Target, a Mcm6 C-terminal winged-helix domain-containing protein from Strongyloidea (possibly just one domain of it): MIDPSKLKITFEKYKRLADMLVLHMRSDEEGVDEEEYEGVRQDSLIDWYLEMIEGDLESEEDLNIQRTICQRVIRRLVTEDHVLIEMDSDEKNPLLCVHPNYVVTDQ

Starting minibinder, 68 residues: QPTLAERFIKILAKFYSKTFVLIFKVKLSELGREPTLEELEEIKEEVENFLSPPPRPKPSNPNEVILN

Predicted starting complex, target first:
Amino acid sequence: MIDPSKLKITFEKYKRLADMLVLHMRSDEEGVDEEEYEGVRQDSLIDWYLEMIEGDLESEEDLNIQRTICQRVIRRLVTEDHVLIEMDSDEKNPLLCVHPNYVVTDQ
Amino acid sequence: QPTLAERFIKILAKFYSKTFVLIFKVKLSELGREPTLEELEEIKEEVENFLSPPPRPKPSNPNEVILN
């Protein structure tokens, strides 16, 4: 059972998840005309991630754990690392985009 | 006929990312009135400053991240 007040992961896992989200969001950005891009809703981004890892999930409990991890990773990317930017003030399902100057590195 | 702001945004879109232009539009909307060219240039500079320096993810402790 994961303590919902605190959750620890390796920096490697954090960075890997962050860059997976960023690459997806940038692919989405590339697929629309410049006047039509609005960003990605947080819930849509989480749903996409859970679909990507669905084959690795063994139970509903695993799914809920991974949803929580993803939610908190997104939160940290916004508030601490500033890799993601909130475009509106929707507290429950903010609209997100990737910081234009963020560089995804293999290292 | 396109407004000054619309022409400025069209030119901006040729040189900046879609996300940059989106952020610019959000800050422009906060002005709440038609901008002058000087104001458009000031908003552009504000967005550039807001986006500098490039973000760099960092651990909470060596090799660890604490997710609150």

The binder's second and third helices lie against a surface that includes target E29, I85, M87, C97 and P100. A proline-rich binder loop then runs past target H99, Y102, D81 and F11, and a short terminal strand pairs with the target strand at L7 and I9.

All structures and effects here are computed rather than measured, with each ranking based on how a structure prediction model rates the interface. Each mutant is made from, and compared with, the best design so far, which I'll call the incumbent. "Position" always refers to the binder.

## Mutant 1: positions 20, 23 and 58

The substitutions are F to H at position 20, I to F at position 23 and K to Q at position 58. In helix 2, F20 grazes target P100 and I23 rests on target M87, while the backbone of loop residue K58 hydrogen-bonds to target R76 and D81.

The mutant ranks far lower. H20 and F23 keep the same partners, and Q58 reaches target D81 with its side chain, but both backbone bonds at 58 disappear. Helix 2 also loses its backbone bonds to target E29. Either loss could matter, and no single substitution can be blamed.

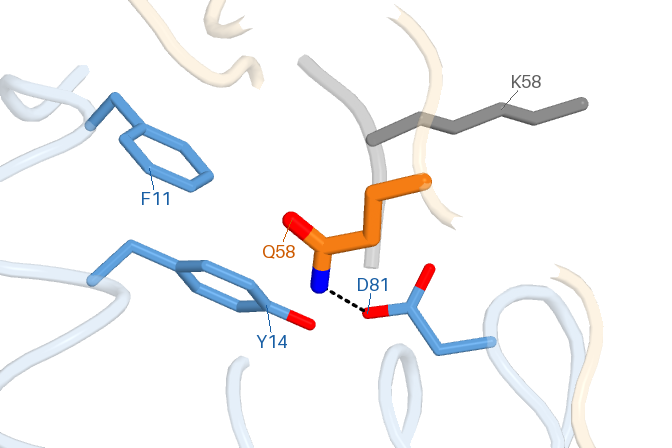
K to Q at position 58 near target F11, Y14 and D81, with the old side chain gray, the new one orange and target residues blue. Here and below, any dashes link polar atoms that lie close in one sampled model; the discussion ignores those that don't recur across predictions.

## Mutant 2: position 55

P to Y at position 55 replaces a loop proline nestled among target H82, V83, H99 and Y102. It ranks far lower, and the model cannot place the binder with confidence. A large aromatic ring may not fit where the compact proline sits.

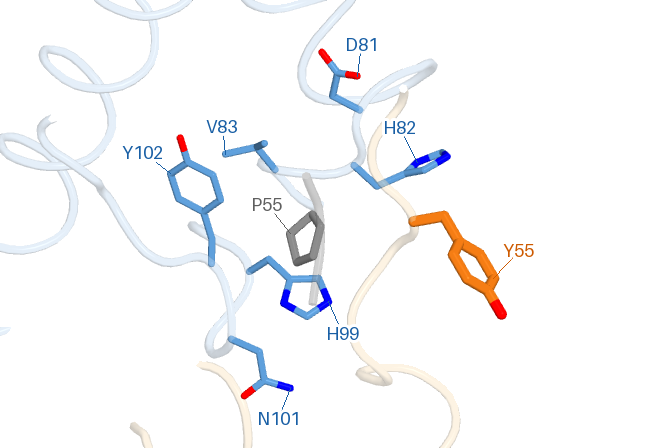
P to Y at position 55, overlaid on the earlier pose, with target H82, V83, H99 and Y102.

## Mutant 3: positions 22, 65 and 67

This combines L to N at position 22, V to E at position 65 and L to I at position 67. L22 contacts target E38 and M87. In the strand, V65 lies against target F11, Y14 and R76, and L67 against target L7, I9, R72 and V73.

The result ranks far lower, with no reliable binding geometry. Putting a charge in the valine's largely hydrophobic site is a plausible cause, though the other substitutions may contribute.

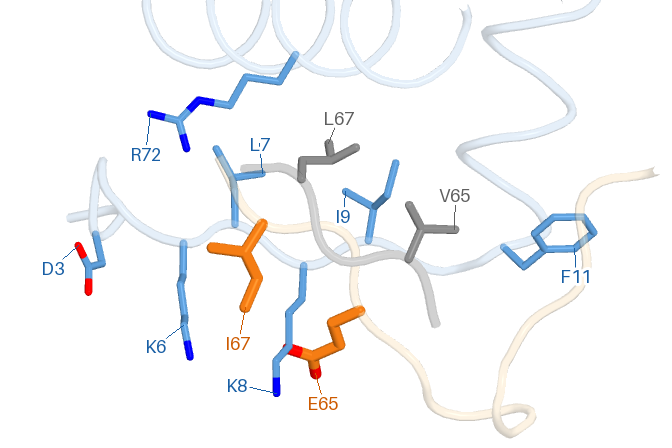
L to I at position 67 and V to E at position 65, overlaid on the earlier pose, with target L7, I9, F11 and R72.

## Mutant 4: position 19

T to A at position 19 trims a helix 2 residue that hydrogen-bonds to target E29 and touches target C97 and P100. This ranks far below the incumbent. Alanine keeps the packing but has neither the side-chain nor the backbone bond to E29, suggesting that this polar link matters in the current arrangement.

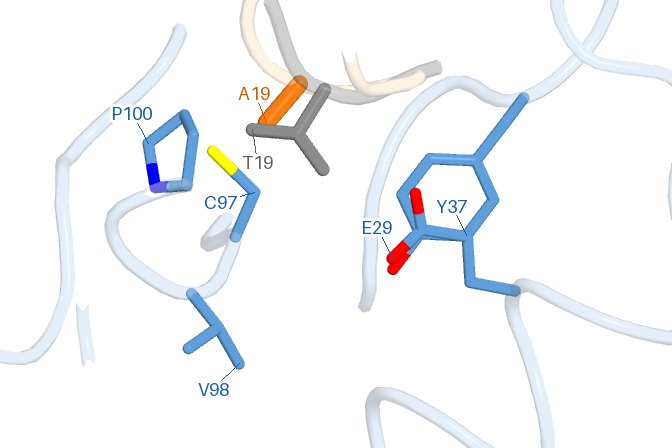
T to A at position 19, with target E29, C97 and P100.

## Mutant 5: position 55

P to V at position 55 puts a small hydrophobic residue in place of the proline facing target H82, V83, H99 and Y102. It ranks far lower, and its placement is uncertain. Bulk alone therefore seems an incomplete explanation for the tyrosine result, and proline's backbone constraint may help shape the loop.

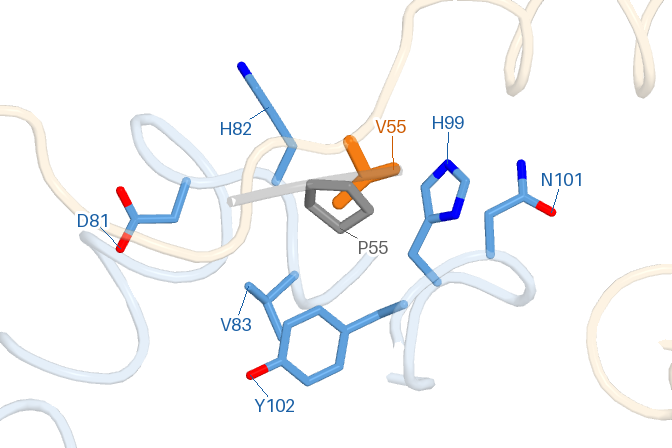
P to V at position 55, with target H82, V83, H99 and Y102.

## Mutant 6: position 57

Next is P to N at position 57, where the loop meets target F11, K15, D81, V83 and Y102. The mutant ranks far lower and yields no trustworthy pose. A small polar amide is probably a poor match for this partly aromatic pocket.

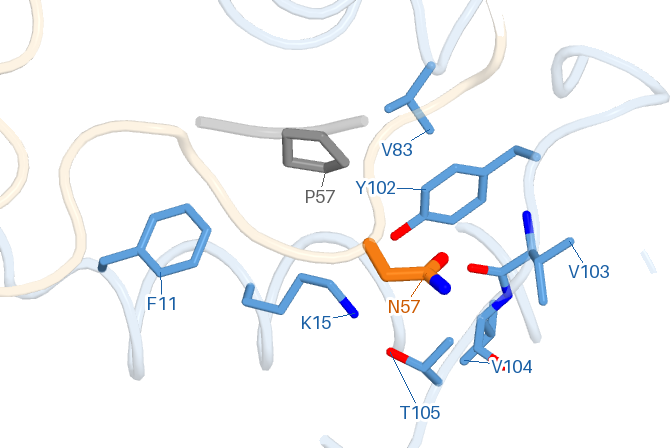
P to N at position 57, overlaid on the earlier pose, with target F11, K15, V83 and Y102.

## Mutant 7: positions 19, 49, 57 and 60

Here T to A at position 19 joins N to E at position 49, P to L at position 57 and S to D at position 60. T19 bonds to target E29, N49 in helix 3 has no stable partner, P57 sits by target F11, and S60 hydrogen-bonds to target R76.

Together they rank lower. A19 loses the E29 bonds and E49 stays unengaged, but L57 reaches target Y14 and A18, and D60 forms a salt bridge with R76. The drop is smaller than with A19 alone, so the other substitutions appear to compensate partly.

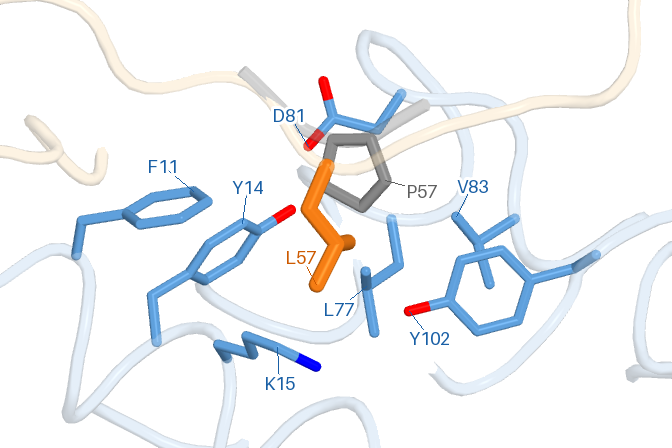
P to L at position 57, with target F11, Y14, K15 and Y102.

## Mutant 8: position 56

R to T at position 56 changes a loop residue that only brushes target D81. This one ranks higher and becomes the incumbent. Threonine makes equally little contact, so the contacts don't explain the gain. An effect on loop conformation is possible.

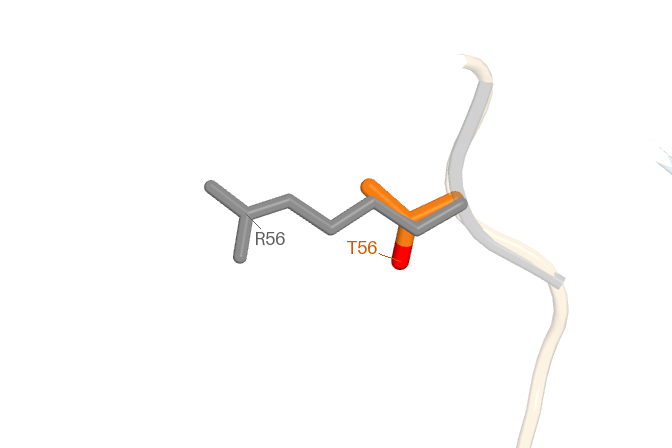
R to T at position 56, with no target residue close enough to draw.

## Mutant 9: position 53

P to I at position 53 alters a loop proline in marginal contact with target H99. The mutant ranks higher, so I53 is carried forward with T56. Isoleucine also just skims H99, and binder P57 loses its contact with target D81, which leaves the improvement without an evident structural cause.

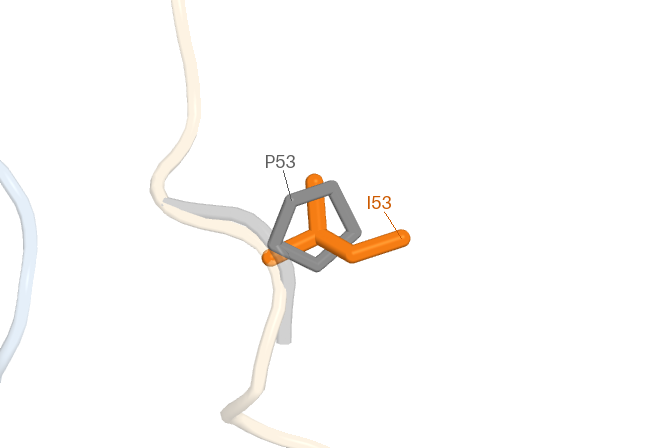
P to I at position 53, with no target residue within drawing distance.

## Mutant 10: positions 20, 23 and 59

The substitutions are F to Y at position 20, I to K at position 23 and P to E at position 59. F20 lightly touches target P100, I23 contacts target M87, and loop residue P59 leans on target F11.

The combination ranks far lower. K23 adds hydrogen bonds to the target backbone at E86 and M87, but Y20 and E59 have no lasting contacts, and binder T19 loses its bonds to target E29. Helix 2 may be seated differently, although the individual effects can't be separated.

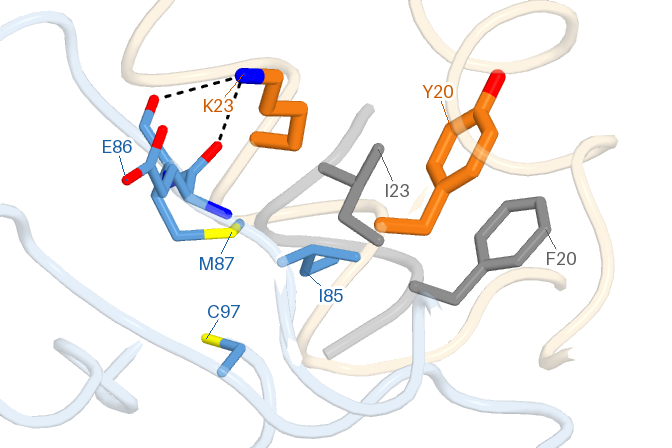
I to K at position 23 and F to Y at position 20, with target I85, E86, M87 and C97.

## Mutant 11: positions 23, 57, 59 and 64

This mutant carries I to K at position 23, P to L at position 57, P to E at position 59 and E to T at position 64. I23 touches target M87, both prolines touch target F11, and E64 sits loosely along the target from K8 to F11.

It ranks higher, and all four substitutions are kept. K23 bonds to the target backbone at E86 and M87, L57 packs against target F11, K15 and Y102, E59 stays on F11, and T64 remains peripheral. Binder T19 trades target E29 for the backbone of target V98. Since K23 and E59 also appear in mutant 10, the difference probably lies in retaining F20 or adding L57 or T64.

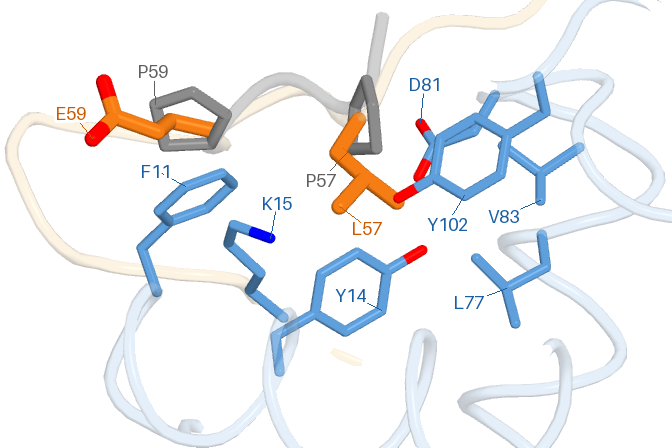
P to L at position 57 and P to E at position 59, with target F11, Y14, K15 and Y102.

## Mutant 12: positions 22, 30, 59 and 65

L to Y at position 22 comes with E to D at position 30, E to Y at position 59 and V to S at position 65. L22 contacts target E38 and M87, E30 grazes target S89, and E59 touches target F11. V65 pairs with target I9 and packs against target F11, Y14 and R76.

This set ranks far lower. Y22 gains target L95, but D30 and Y59 make little or no contact. S65 touches only target K8, and the backbone pairing at positions 63 and 65 is lost. A disrupted strand is the likeliest reason, consistent with mutant 3.

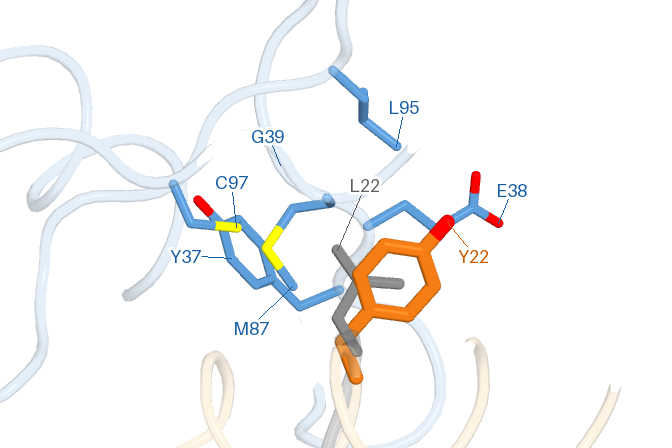
L to Y at position 22, with target E38, M87 and L95.

## Mutant 13: position 19

T to A at position 19 returns, with the threonine now bonded to the backbone of target V98 and touching target C97 and P100. The ranking is essentially unchanged, so the incumbent stays. A19 keeps C97, and binder A13 picks up target E35. The contrast with mutant 4 may arise because the bonds from T19 to target E29 are already gone.

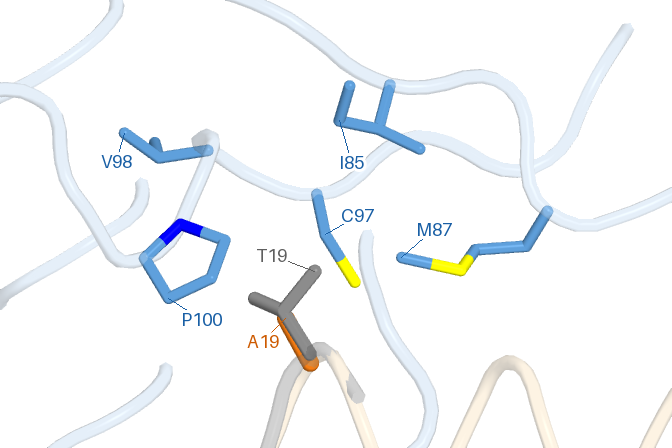
T to A at position 19, with target C97, V98 and P100.

## Mutant 14: position 51

L to F at position 51 enlarges a helix 3 residue that sits against target I85 and P100, with its backbone bonded to target H99. The mutant ranks far lower. F51 keeps those interactions and adds packing on H99, yet binder S17, T19 and V26 lose contacts with target P100, V98 and M87, respectively. The ring may fit only by displacing helix 2.

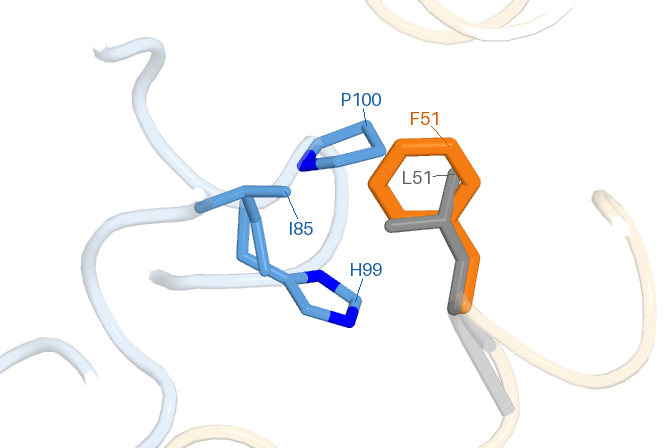
L to F at position 51, with target I85, H99 and P100.

## Mutant 15: position 18

K to M at position 18 replaces a helix 2 lysine that hydrogen-bonds to the target backbone at E29 and V32 and lies along target E34 and Y37. It ranks far below the incumbent. M18 contacts target M87 instead, and the neighboring contacts rearrange. Methionine has similar length but no charged amine, which probably anchors the helix to this acidic stretch.

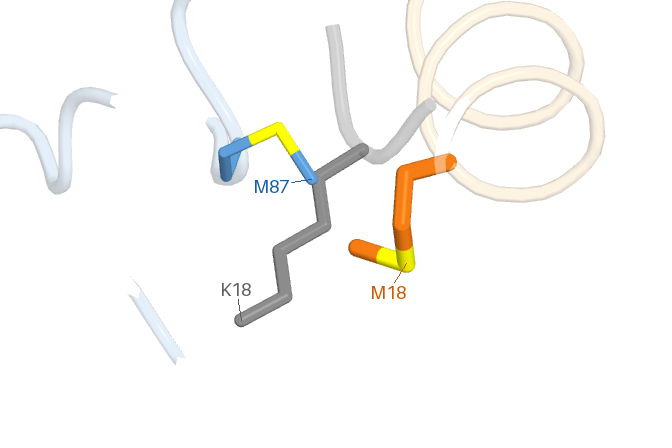
K to M at position 18, with the old binder overlaid on the new pose beside target M87.

## Mutant 16: positions 17, 51 and 58

The substitutions are S to Y at position 17, L to H at position 51 and K to Y at position 58. S17 touches target P100, L51 touches target I85 and P100, and K58 hydrogen-bonds to target R76, E80 and D81.

The mutant ranks far lower. Y17 retains P100, but H51 disengages and Y58 makes none of the lysine's bonds. Losing a hydrophobic contact and a polar anchor together could account for the drop.

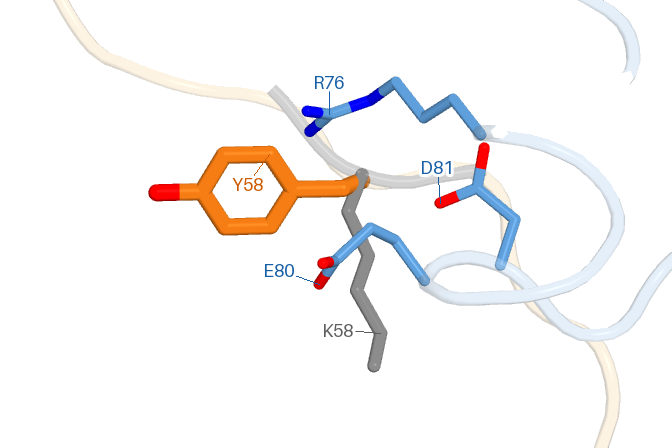
K to Y at position 58, with target R76, E80 and D81.

## Mutant 17: positions 19, 50 and 60

T to A at position 19 is combined with F to I at position 50 and S to D at position 60. T19 bonds to target V98, F50 in helix 3 rests on target I85, and S60 hydrogen-bonds to target R76.

This ranks higher and becomes the incumbent. A19 touches target C97, I50 hardly reaches I85, and D60 makes a salt bridge with R76. Binder N63 also gains bonds to the target backbone at F11 and E12. With A19 neutral in mutant 13, the charge pair is an appealing explanation, but I50 may contribute.

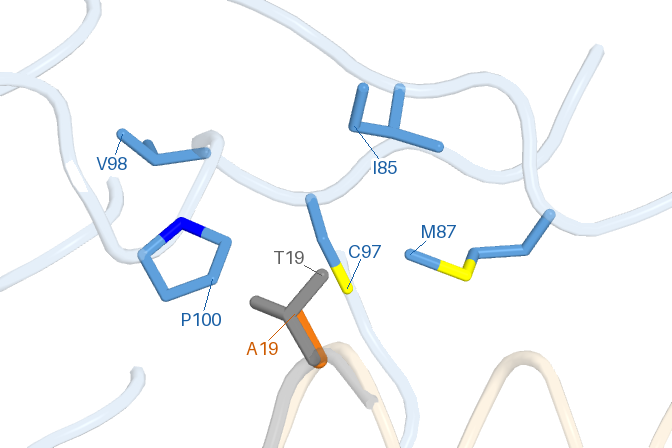
T to A at position 19, with target I85, C97, V98 and P100.

## Mutant 18: positions 55, 57 and 59

The loop receives P to N at position 55, L to I at position 57 and E to R at position 59. P55 contacts target V83, H99, N101 and Y102, L57 contacts target F11, Y14, K15 and Y102, and E59 touches F11.

The result ranks lower. All three new residues stay on the target, but binder N63 loses its added bonds and binder L67 loses its bond to target R72. A change in loop shape may be spreading toward the strand.

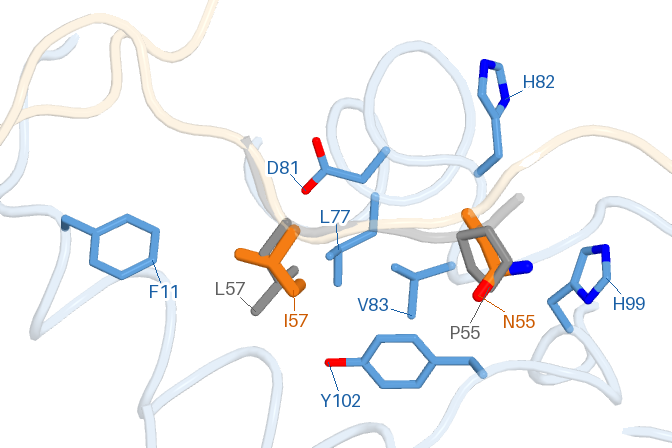
L to I at position 57 and P to N at position 55, with target F11, H82, V83, H99 and Y102.

## The resulting design

The best design overall is mutant 17: QPTLAERFIKILAKFYSKAFVLKFKVKLSELGREPTLEELEEIKEEVENILSIPPTLKEDNPNTVILN

It ranks far higher than the start and has a confidently predicted interface. It differs from the starting binder by A19, K23, I50, I53, T56, L57, E59, D60 and T64.

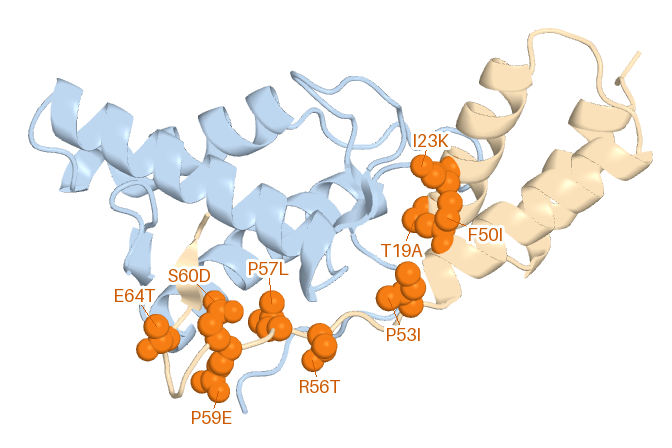
The whole final complex, with the target pale blue, the binder pale orange and side chains that differ from the start as orange spheres.

## What this target wants

The predictions favor a binder anchored through its helices, loop and strand together. Single substitutions give the clearest support to lysine at position 18 for the target backbone at E29 and V32, leucine at position 51 against target I85 and P100, and proline at position 55 beside target H99 and Y102. Binder I53 and T56 each improve the ranking for unclear reasons, although in the final model their backbones bond to target H99 and D81, respectively.

Evidence from combinations is less direct. It favors a hydrophobic residue such as leucine at position 57, lysines at positions 23 and 58 that can reach target backbone carbonyls, and aspartate at position 60 opposite target R76. It also supports keeping aliphatic V65 and L67 on the binder's paired strand.

The predictions argue against removing the amine at position 18, putting an aromatic ring at 51, replacing the proline at 55, or using asparagine at 57 or a polar residue at 65. Position 19 depends on its surroundings: threonine is favored while it bonds to target E29, and alanine is tolerated in the designs that have already lost that bond.